Substitutions in a nanobody against a Youngiibacter protein

The target is a putative Se/S carrier protein-like domain-containing protein from Youngiibacter, or possibly one domain of it: MEIYLITFKNTQDAMKAEAEYKSENVIFSVYPTPPMILGSCGLSLRLTDEEYFKKGKRLLEKISYKAVYRFTVNGIMKVEHENTL

The starting binder is a nanobody (VHH): QVQLVESGGGLVQAGGSLRLSCAASGSIFGRFGTGWYRQAPGKQRELVAAILIFDLTKYADSVKGRFTISRDNAKNTVYLQMNSLKPGDTAVYYCNLKMGVDDGNYAYWGQGTQVTVSS

Folding the sequences together gives this model.
Amino acid sequence: MEIYLITFKNTQDAMKAEAEYKSENVIFSVYPTPPMILGSCGLSLRLTDEEYFKKGKRLLEKISYKAVYRFTVNGIMKVEHENTL
Amino acid sequence: QVQLVESGGGLVQAGGSLRLSCAASGSIFGRFGTGWYRQAPGKQRELVAAILIFDLTKYADSVKGRFTISRDNAKNTVYLQMNSLKPGDTAVYYCNLKMGVDDGNYAYWGQGTQVTVSS
């Protein structure tokens, strides 16, 4: 069981992503960005691993996002990033 | 800088119940979850249950339906309610505090509490 969190540079990007994911009938929620996720705006999209791999991952190409994090019992992992540092 | 205090272990007859507590003190910045693990003599430490942010819980198959993990944020304490205990649940139970900043992960571990289930 895992949770994927899509994070954004600003609230406008987050809201546009929310609208895109809603229009594609992705199962997700808007979630307050956890404070240990640095450099992101306070809104994130939270998906299960099932929804992420079913639809959410592909839709990343249609939105502006900062990074995607996977939360598991073994740790927090950054699994996608825009313009890798 | 973070200290964990486990409590609630003991001797109980099969079919009985115990509730374990894991209380954290010190800095909790970066905390994303708490896990309970157990280790029986001659066996590897295994995950029993975890509670993460986002209200995520995970249970080992061997304890599903019998054990429940819960959290009291006001007390910085995580509980493991263990019902319908079996002799095979006998082990030292450890909690850990799961820490991360971005993808830099680490954990704090408790010293463990003994649970012994007699037949």

The site combines target strands bearing Ile3, Leu5, Tyr31, Arg46 and Phe71 with a target loop from Pro34 to Leu38 and the stretch around target Val73. The nanobody meets it mainly through its three binding loops, CDR1, CDR2 and CDR3. Numbering is sequential along each chain, not by an antibody scheme, and residues are the binder's unless assigned to the target.

Every structure and outcome here is computed, and none comes from a binding experiment. Each design is made from and compared with the working design, the best so far, which at first is the starting nanobody.

What does Ile53→Phe/Thr57→Ser do in CDR2? It is predicted to weaken binding greatly. Ile53 rests against target Pro34 and Phe71, while Thr57 has no stable contact. The variant cannot be placed reliably on the target. A phenyl ring may be too bulky here, but neither substitution is tested alone.

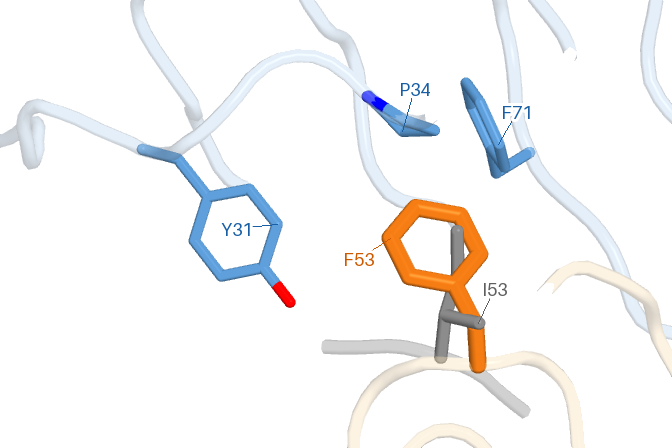
Ile53→Phe with target Tyr31, Pro34 and Phe71; close-ups show the old side chain gray, the new one orange and target residues blue. Here and below, any dashes link polar atoms that lie close in one sampled model; the text goes by what most predictions agree on, which may be fewer bonds.

How does Leu56→Phe/Gly100→Glu fare? Predicted binding is much weaker. Leu56 in CDR2 lies against target Met1 and Ile3, and Gly100 in CDR3 grazes target Met36 and Ile76. No dependable complex emerges, leaving both the larger ring and a negative charge beside nonpolar residues as possible causes.

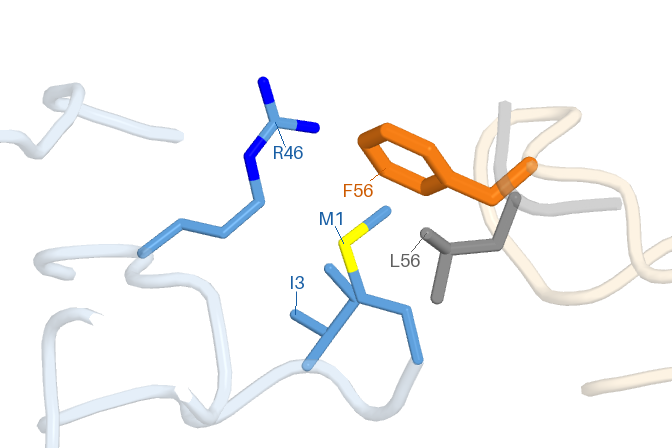
Leu56→Phe with target Met1, Ile3 and Arg46.

What follows from Asp103→Phe in CDR3? Binding is predicted to weaken. Aspartate sits against target Met77 and Lys78, whereas phenylalanine finds no lasting partner. Nearby, Val101 leaves target Leu38, and Asp102 loses its hydrogen bonds to the backbone of target Met36 and Leu38, suggesting that the disturbance spreads along the loop.

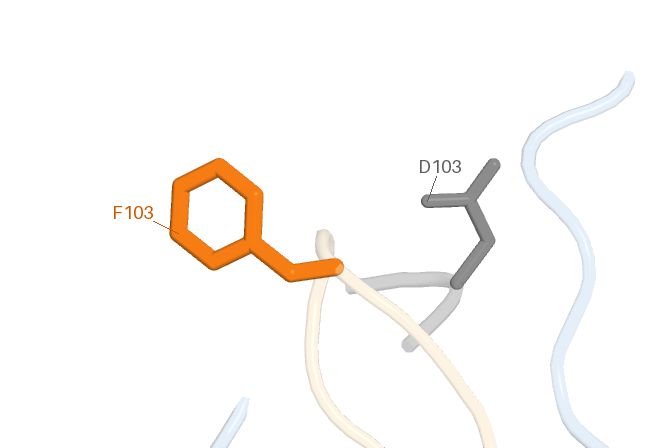
Asp103→Phe, with the old binder laid onto the new pose and no target residue near enough to draw.

And Lys58→Glu/Asp103→Gly? Predicted binding is about unchanged, so the working design stays. In CDR2, Glu58 touches target Val73 as lysine does. Gly103 gives up target Met77 and Lys78, Asp102 again loses those backbone bonds, and Val101 moves from target Leu38 to Met36.

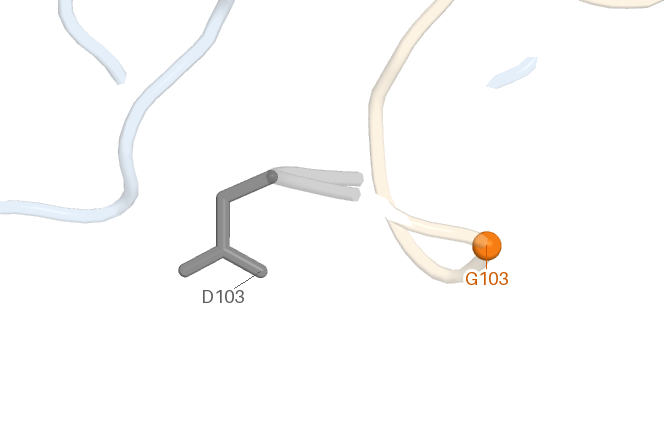
Asp103→Gly, with the old binder overlaid on the new pose and no target residue in drawing range.

What is the effect of a longer amide side chain, Asn105→Gln? The substitution leaves predicted binding much the same and is not kept. This CDR3 residue retains its hydrogen bond to the backbone of target Ile76 but stops nestling against target Gly75 and Ile76. The binder shifts and trades contacts: Lys58, for example, gains a hydrogen bond to target Asn74, while Phe54 leaves target Leu5.

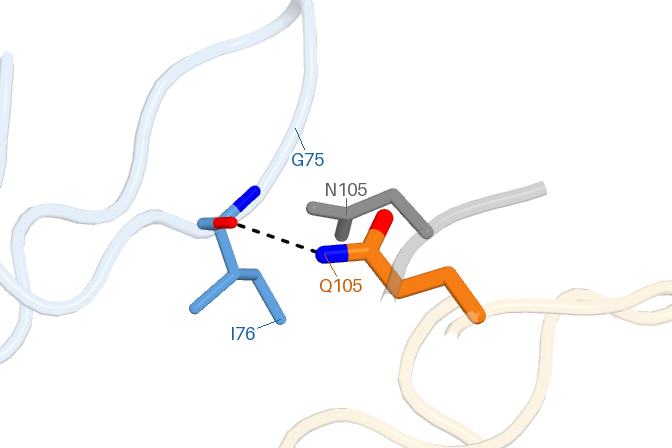
Asn105→Gln with target Gly75 and Ile76.

What does Lys58→Glu do alone? It is predicted to strengthen binding and enters the working design. Both side chains lie against target Val73, so the contacts do not explain the gain, though the reversed charge may help. In hindsight, Asp103→Gly probably cancels this benefit when the two are paired.

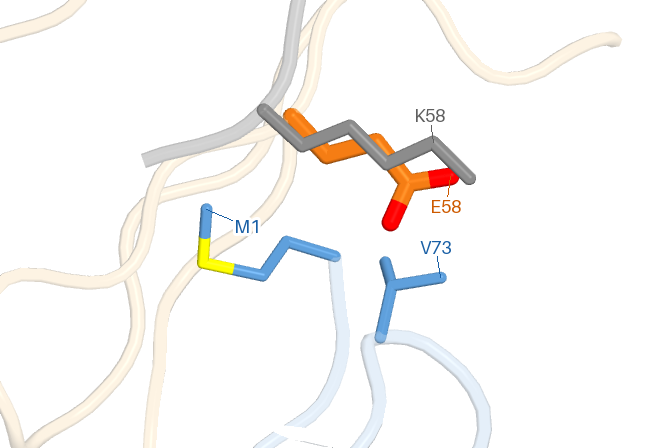
Lys58→Glu with target Met1 and Val73.

What comes of Phe29→Ser/Val101→Ile? The pair is predicted to weaken binding sharply. Phe29 in CDR1 covers target Pro35, and Val101 meets target Leu38, so both substitutions face the same target loop. Without a trustworthy model of the new complex, their effects cannot be separated.

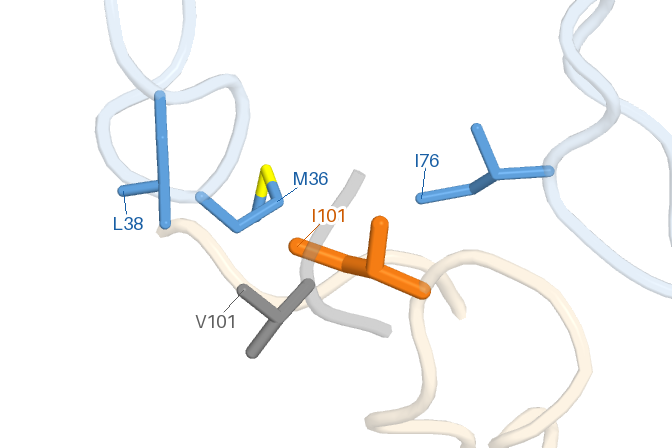
Val101→Ile, with the variant laid onto the earlier design's pose beside target Met36, Leu38 and Ile76.

How about Arg31→Ile in CDR1? Binding is predicted to be far weaker. Arginine and isoleucine each only brush target Met36, so the contacts offer no explanation. Exchanging a flexible, charged side chain for a branched, nonpolar one may alter the loop in this particular sequence.

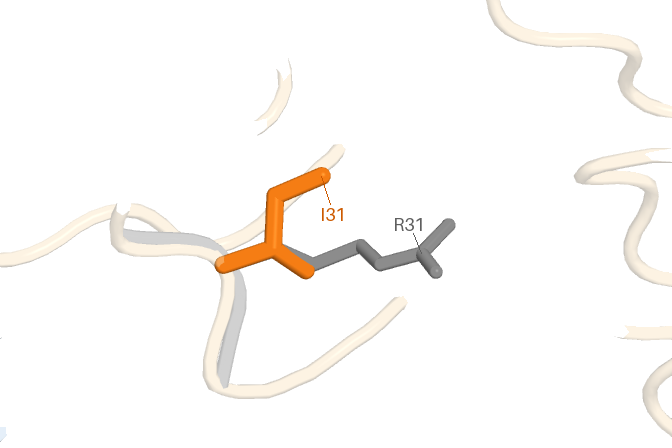
Arg31→Ile, with no target residue close enough to show.

What happens with Phe32→Ser/Leu52→Val? Predicted binding weakens greatly, and the binder has no reliable placement. In the working design, Phe32 in CDR1 lies over target Gly75 and Ile76, and Leu52 in CDR2 over target Thr72 and Val73. Shrinking both plausibly leaves this stretch poorly covered.

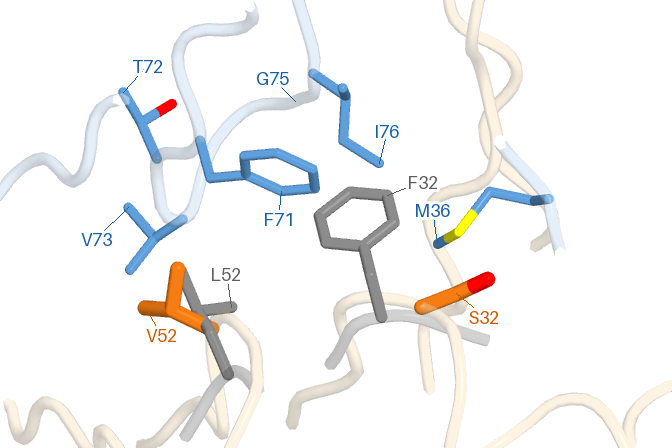
Leu52→Val and Phe32→Ser with target Met36, Phe71, Thr72, Val73, Gly75 and Ile76.

What is the effect of Gly30→Thr in CDR1? It is predicted to weaken binding severely. Glycine makes only glancing contact with target Met36, and the variant's position is too uncertain to assign contacts. Threonine restricts the backbone more, which may be awkward with the rest of the binder as it stands.

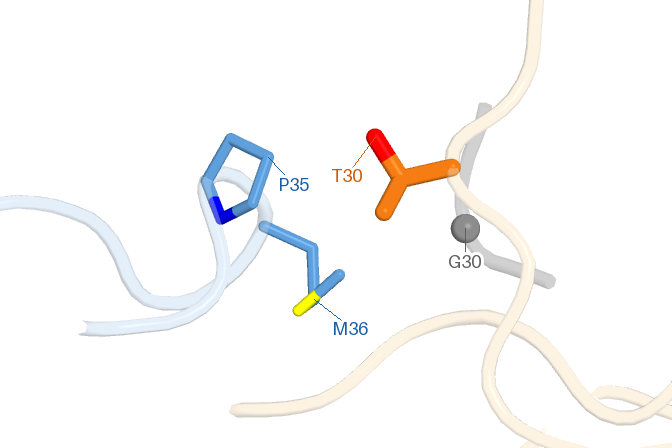
Gly30→Thr with target Pro35 and Met36.

And Gly33→Ser, further along CDR1? Here too, predicted binding is much weaker. Glycine has no regular contact, and serine just reaches target Val73. That valine loses its contact with Ala50 and its backbone hydrogen bond with Lys98, which now touches target Asn74. Asp102 also loses its bond to target Leu38. Even a small side chain may crowd this spot.

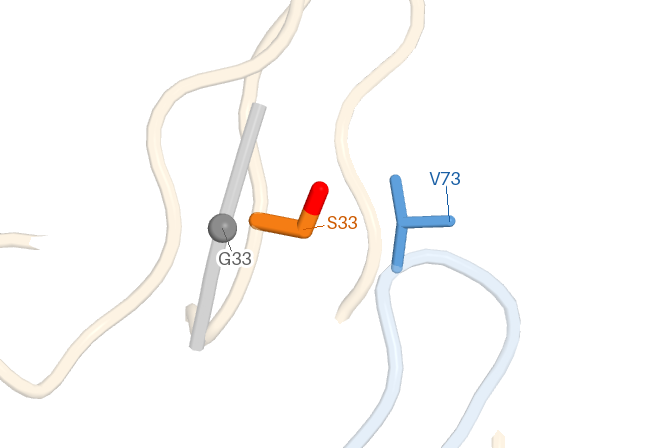
Gly33→Ser with target Val73.

How does Asn105→Trp compare? It is predicted to weaken binding. Tryptophan lies against target Asn74 and Gly75 and hydrogen-bonds to the backbone of the former, replacing asparagine's bond to target Ile76. Asp102 gains a salt bridge with target Lys78 but loses its bond to target Leu38, and Lys98 no longer rests on target Val73. The new contacts apparently fail to repay the old.

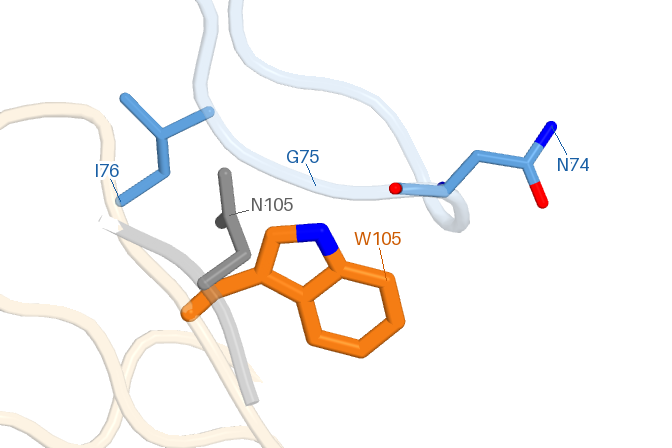
Asn105→Trp with target Asn74, Gly75 and Ile76.

What does Phe29→Ala/Leu56→Tyr bring? A large weakening of binding is predicted. Alanine loses touch with target Pro35. Tyrosine contacts target Met1 and hydrogen-bonds to its backbone, but lacks leucine's contacts with target Glu2 and Ile3. Val101 and Asp102 also lose contacts around target Met36 and Leu38. Either substitution could be responsible.

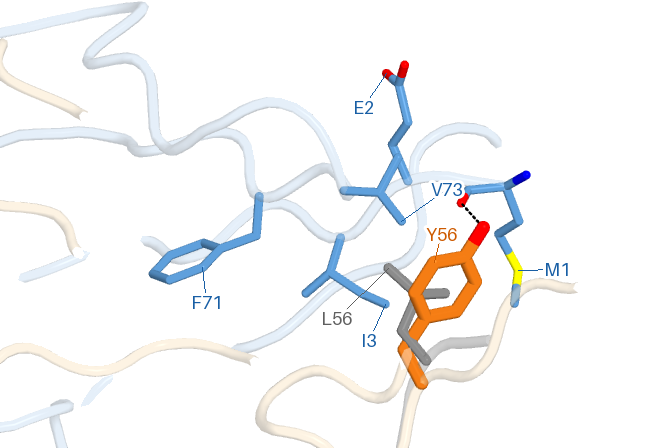
Leu56→Tyr with target Met1, Glu2, Ile3, Phe71 and Val73.

What if CDR3 takes Lys98→Ile/Asp102→Asn? Binding is predicted to weaken greatly, with no convincing bound arrangement. Lys98 hydrogen-bonds to the backbone of target Val73, and Asp102 to that of target Met36 and Leu38. Isoleucine's side chain cannot form such bonds and asparagine lacks aspartate's charge, so either could contribute.

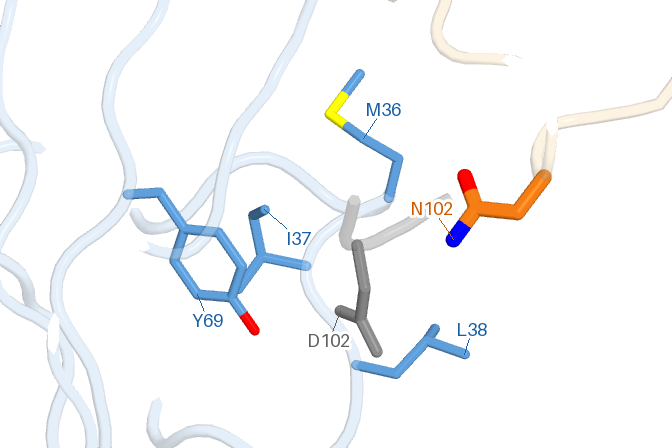
Asp102→Asn, with the variant laid onto the earlier design's pose beside target Met36, Ile37, Leu38 and Tyr69.

How does Gly30→Thr/Leu52→Asn turn out? The pair is predicted to strengthen binding, and both substitutions are carried forward. Thr30 settles against target Met36, which glycine only skims. Asn52 keeps leucine's contact with target Val73 and replaces packing against target Thr72 with a hydrogen bond to its backbone, a natural role for an amide.

Elsewhere, Phe32 and Lys98 gain contact with target Asn74, and Glu58 hydrogen-bonds to it. Ile53 leaves target Phe71, Phe54 leaves target Leu5, and Lys98 loses its bond to target Val73. Since Gly30→Thr alone fares badly, Asn52 seems either to outweigh its cost or to change how it fits.

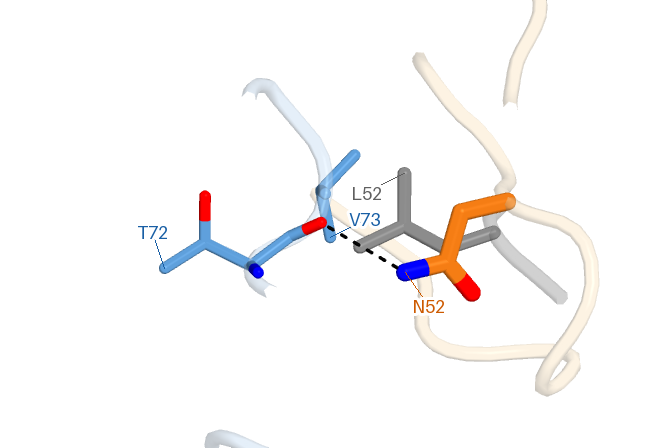
Leu52→Asn with target Thr72 and Val73.

What results from Arg31→Ile/Gly100→Arg? Predicted binding strengthens, and the pair joins the working design. Position 31 still hardly meets target Met36. Unlike glycine, Arg100 lies along target Met36 and Ile76 and hydrogen-bonds to the latter's backbone, roles that suit a long hydrocarbon stem with a polar tip.

Phe32 and Ile53 now reach target Met36 as Thr30 leaves it, and Asp102 loses its hydrogen bonds to target Met36 and Tyr69. Arg100 is a plausible source of the gain, but it is not tested alone, and the earlier Arg31→Ile result comes from a different working design.

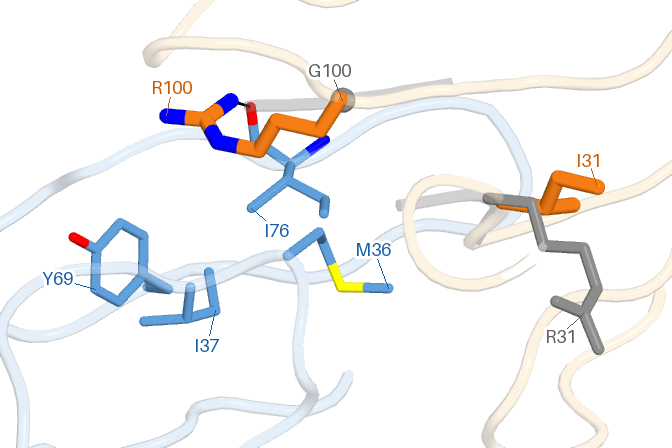
Gly100→Arg and Arg31→Ile with target Met36, Ile37, Tyr69 and Ile76.

What does Phe32→Asn do? It is predicted to weaken binding drastically. The phenyl ring spans target Met36, Asn74, Gly75 and Ile76, bridging two parts of the site, and the variant yields no dependable complex. A short polar amide probably cannot replace that broad nonpolar surface.

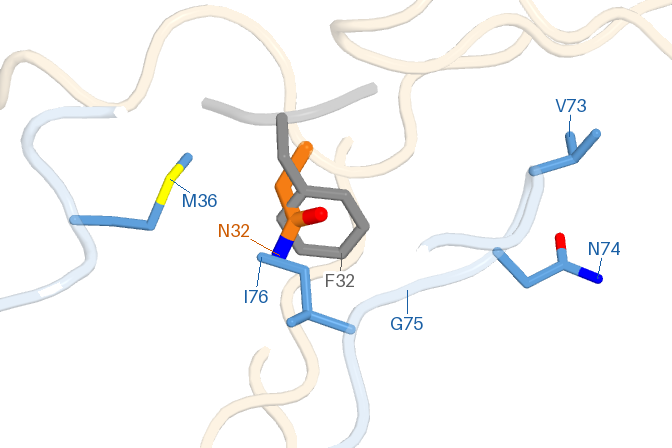
Phe32→Asn with target Met36, Val73, Asn74, Gly75 and Ile76.

And Phe32→Tyr/Asn105→Gln? Far weaker binding is predicted. Tyrosine keeps target Gly75 and Ile76 but loses target Met36 and Asn74. Gln105 retains the backbone bond to target Ile76 and adds packing there and at target Gly75. Phe29 leaves target Pro35, Ile53 leaves target Met36, and Arg100 loses its backbone bond. Because Asn105→Gln is neutral in the starting design, tyrosine's hydroxyl is the likelier cause, though that is unproven.

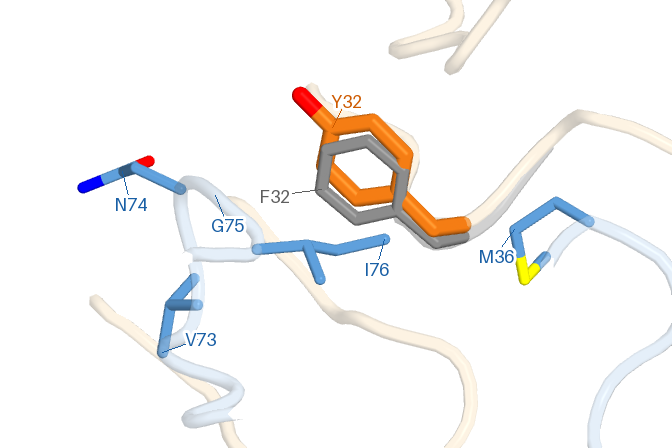
Phe32→Tyr with target Met36, Val73, Asn74, Gly75 and Ile76.

What happens with Phe29→Gly? Predicted binding is about the same, and the working design keeps Phe29. The ring's packing against target Pro35 gives way to faint contact with target Pro35 and Met36. The ring thus seems dispensable here, which cautions against blaming its loss for the earlier paired results.

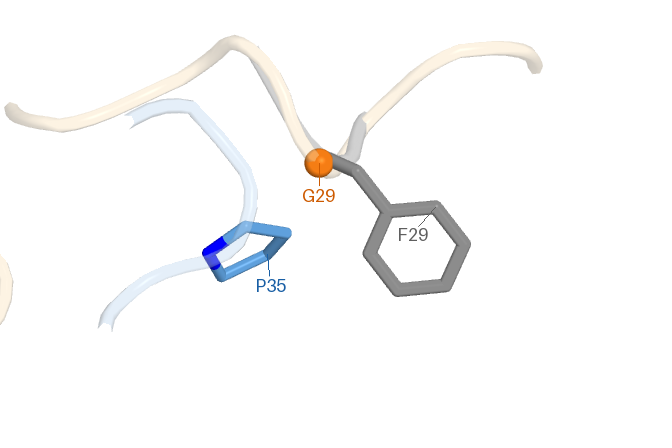
Phe29→Gly with target Pro35.

The best design overall carries Gly30→Thr/Arg31→Ile/Leu52→Asn/Lys58→Glu/Gly100→Arg. Its interface is modelled with confidence, and it is predicted to bind far more strongly than the starting nanobody: QVQLVESGGGLVQAGGSLRLSCAASGSIFTIFGTGWYRQAPGKQRELVAAINIFDLTEYADSVKGRFTISRDNAKNTVYLQMNSLKPGDTAVYYCNLKMRVDDGNYAYWGQGTQVTVSS

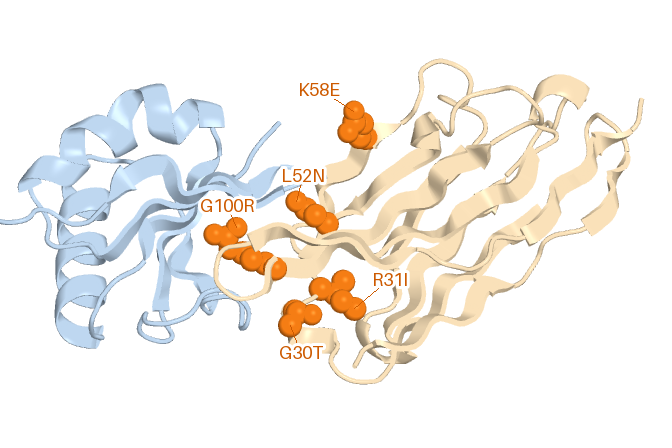
The whole final complex, with the target pale blue, the binder pale orange and side chains that differ from the start as orange spheres.

For this target, the predictions favor nonpolar packing combined with hydrogen bonds to the target's backbone. Position 32 prefers phenylalanine, reaching from target Met36 to Ile76. CDR2 supplies a hydrophobic patch: Ile53 against target Pro34 and Met36, Leu56 against the target's N-terminus, and Phe54, which is never varied, against target Ile3, Tyr31, Arg46 and Phe71.

Around that packing, the favored design places an amide at 52 toward the backbone of target Thr72 and glutamate at 58 beside target Val73 and Asn74. Lys98 also meets target Asn74, while a long arginine at 100 and an amide at 105 bond to the backbone of target Ile76.

The predictions disfavor a small polar residue at 32, serine at 33, phenylalanine and probably glycine at 103, and tryptophan at 105. Tyrosine at 32, aromatic rings at 53 or 56, and removing the charges at 98 and 102 also look unfavorable, though only paired substitutions support this. Thr30 and Ile31 are each predicted to weaken binding when introduced alone, yet both belong to the best design, so they are best judged together with the substitutions that accompany them.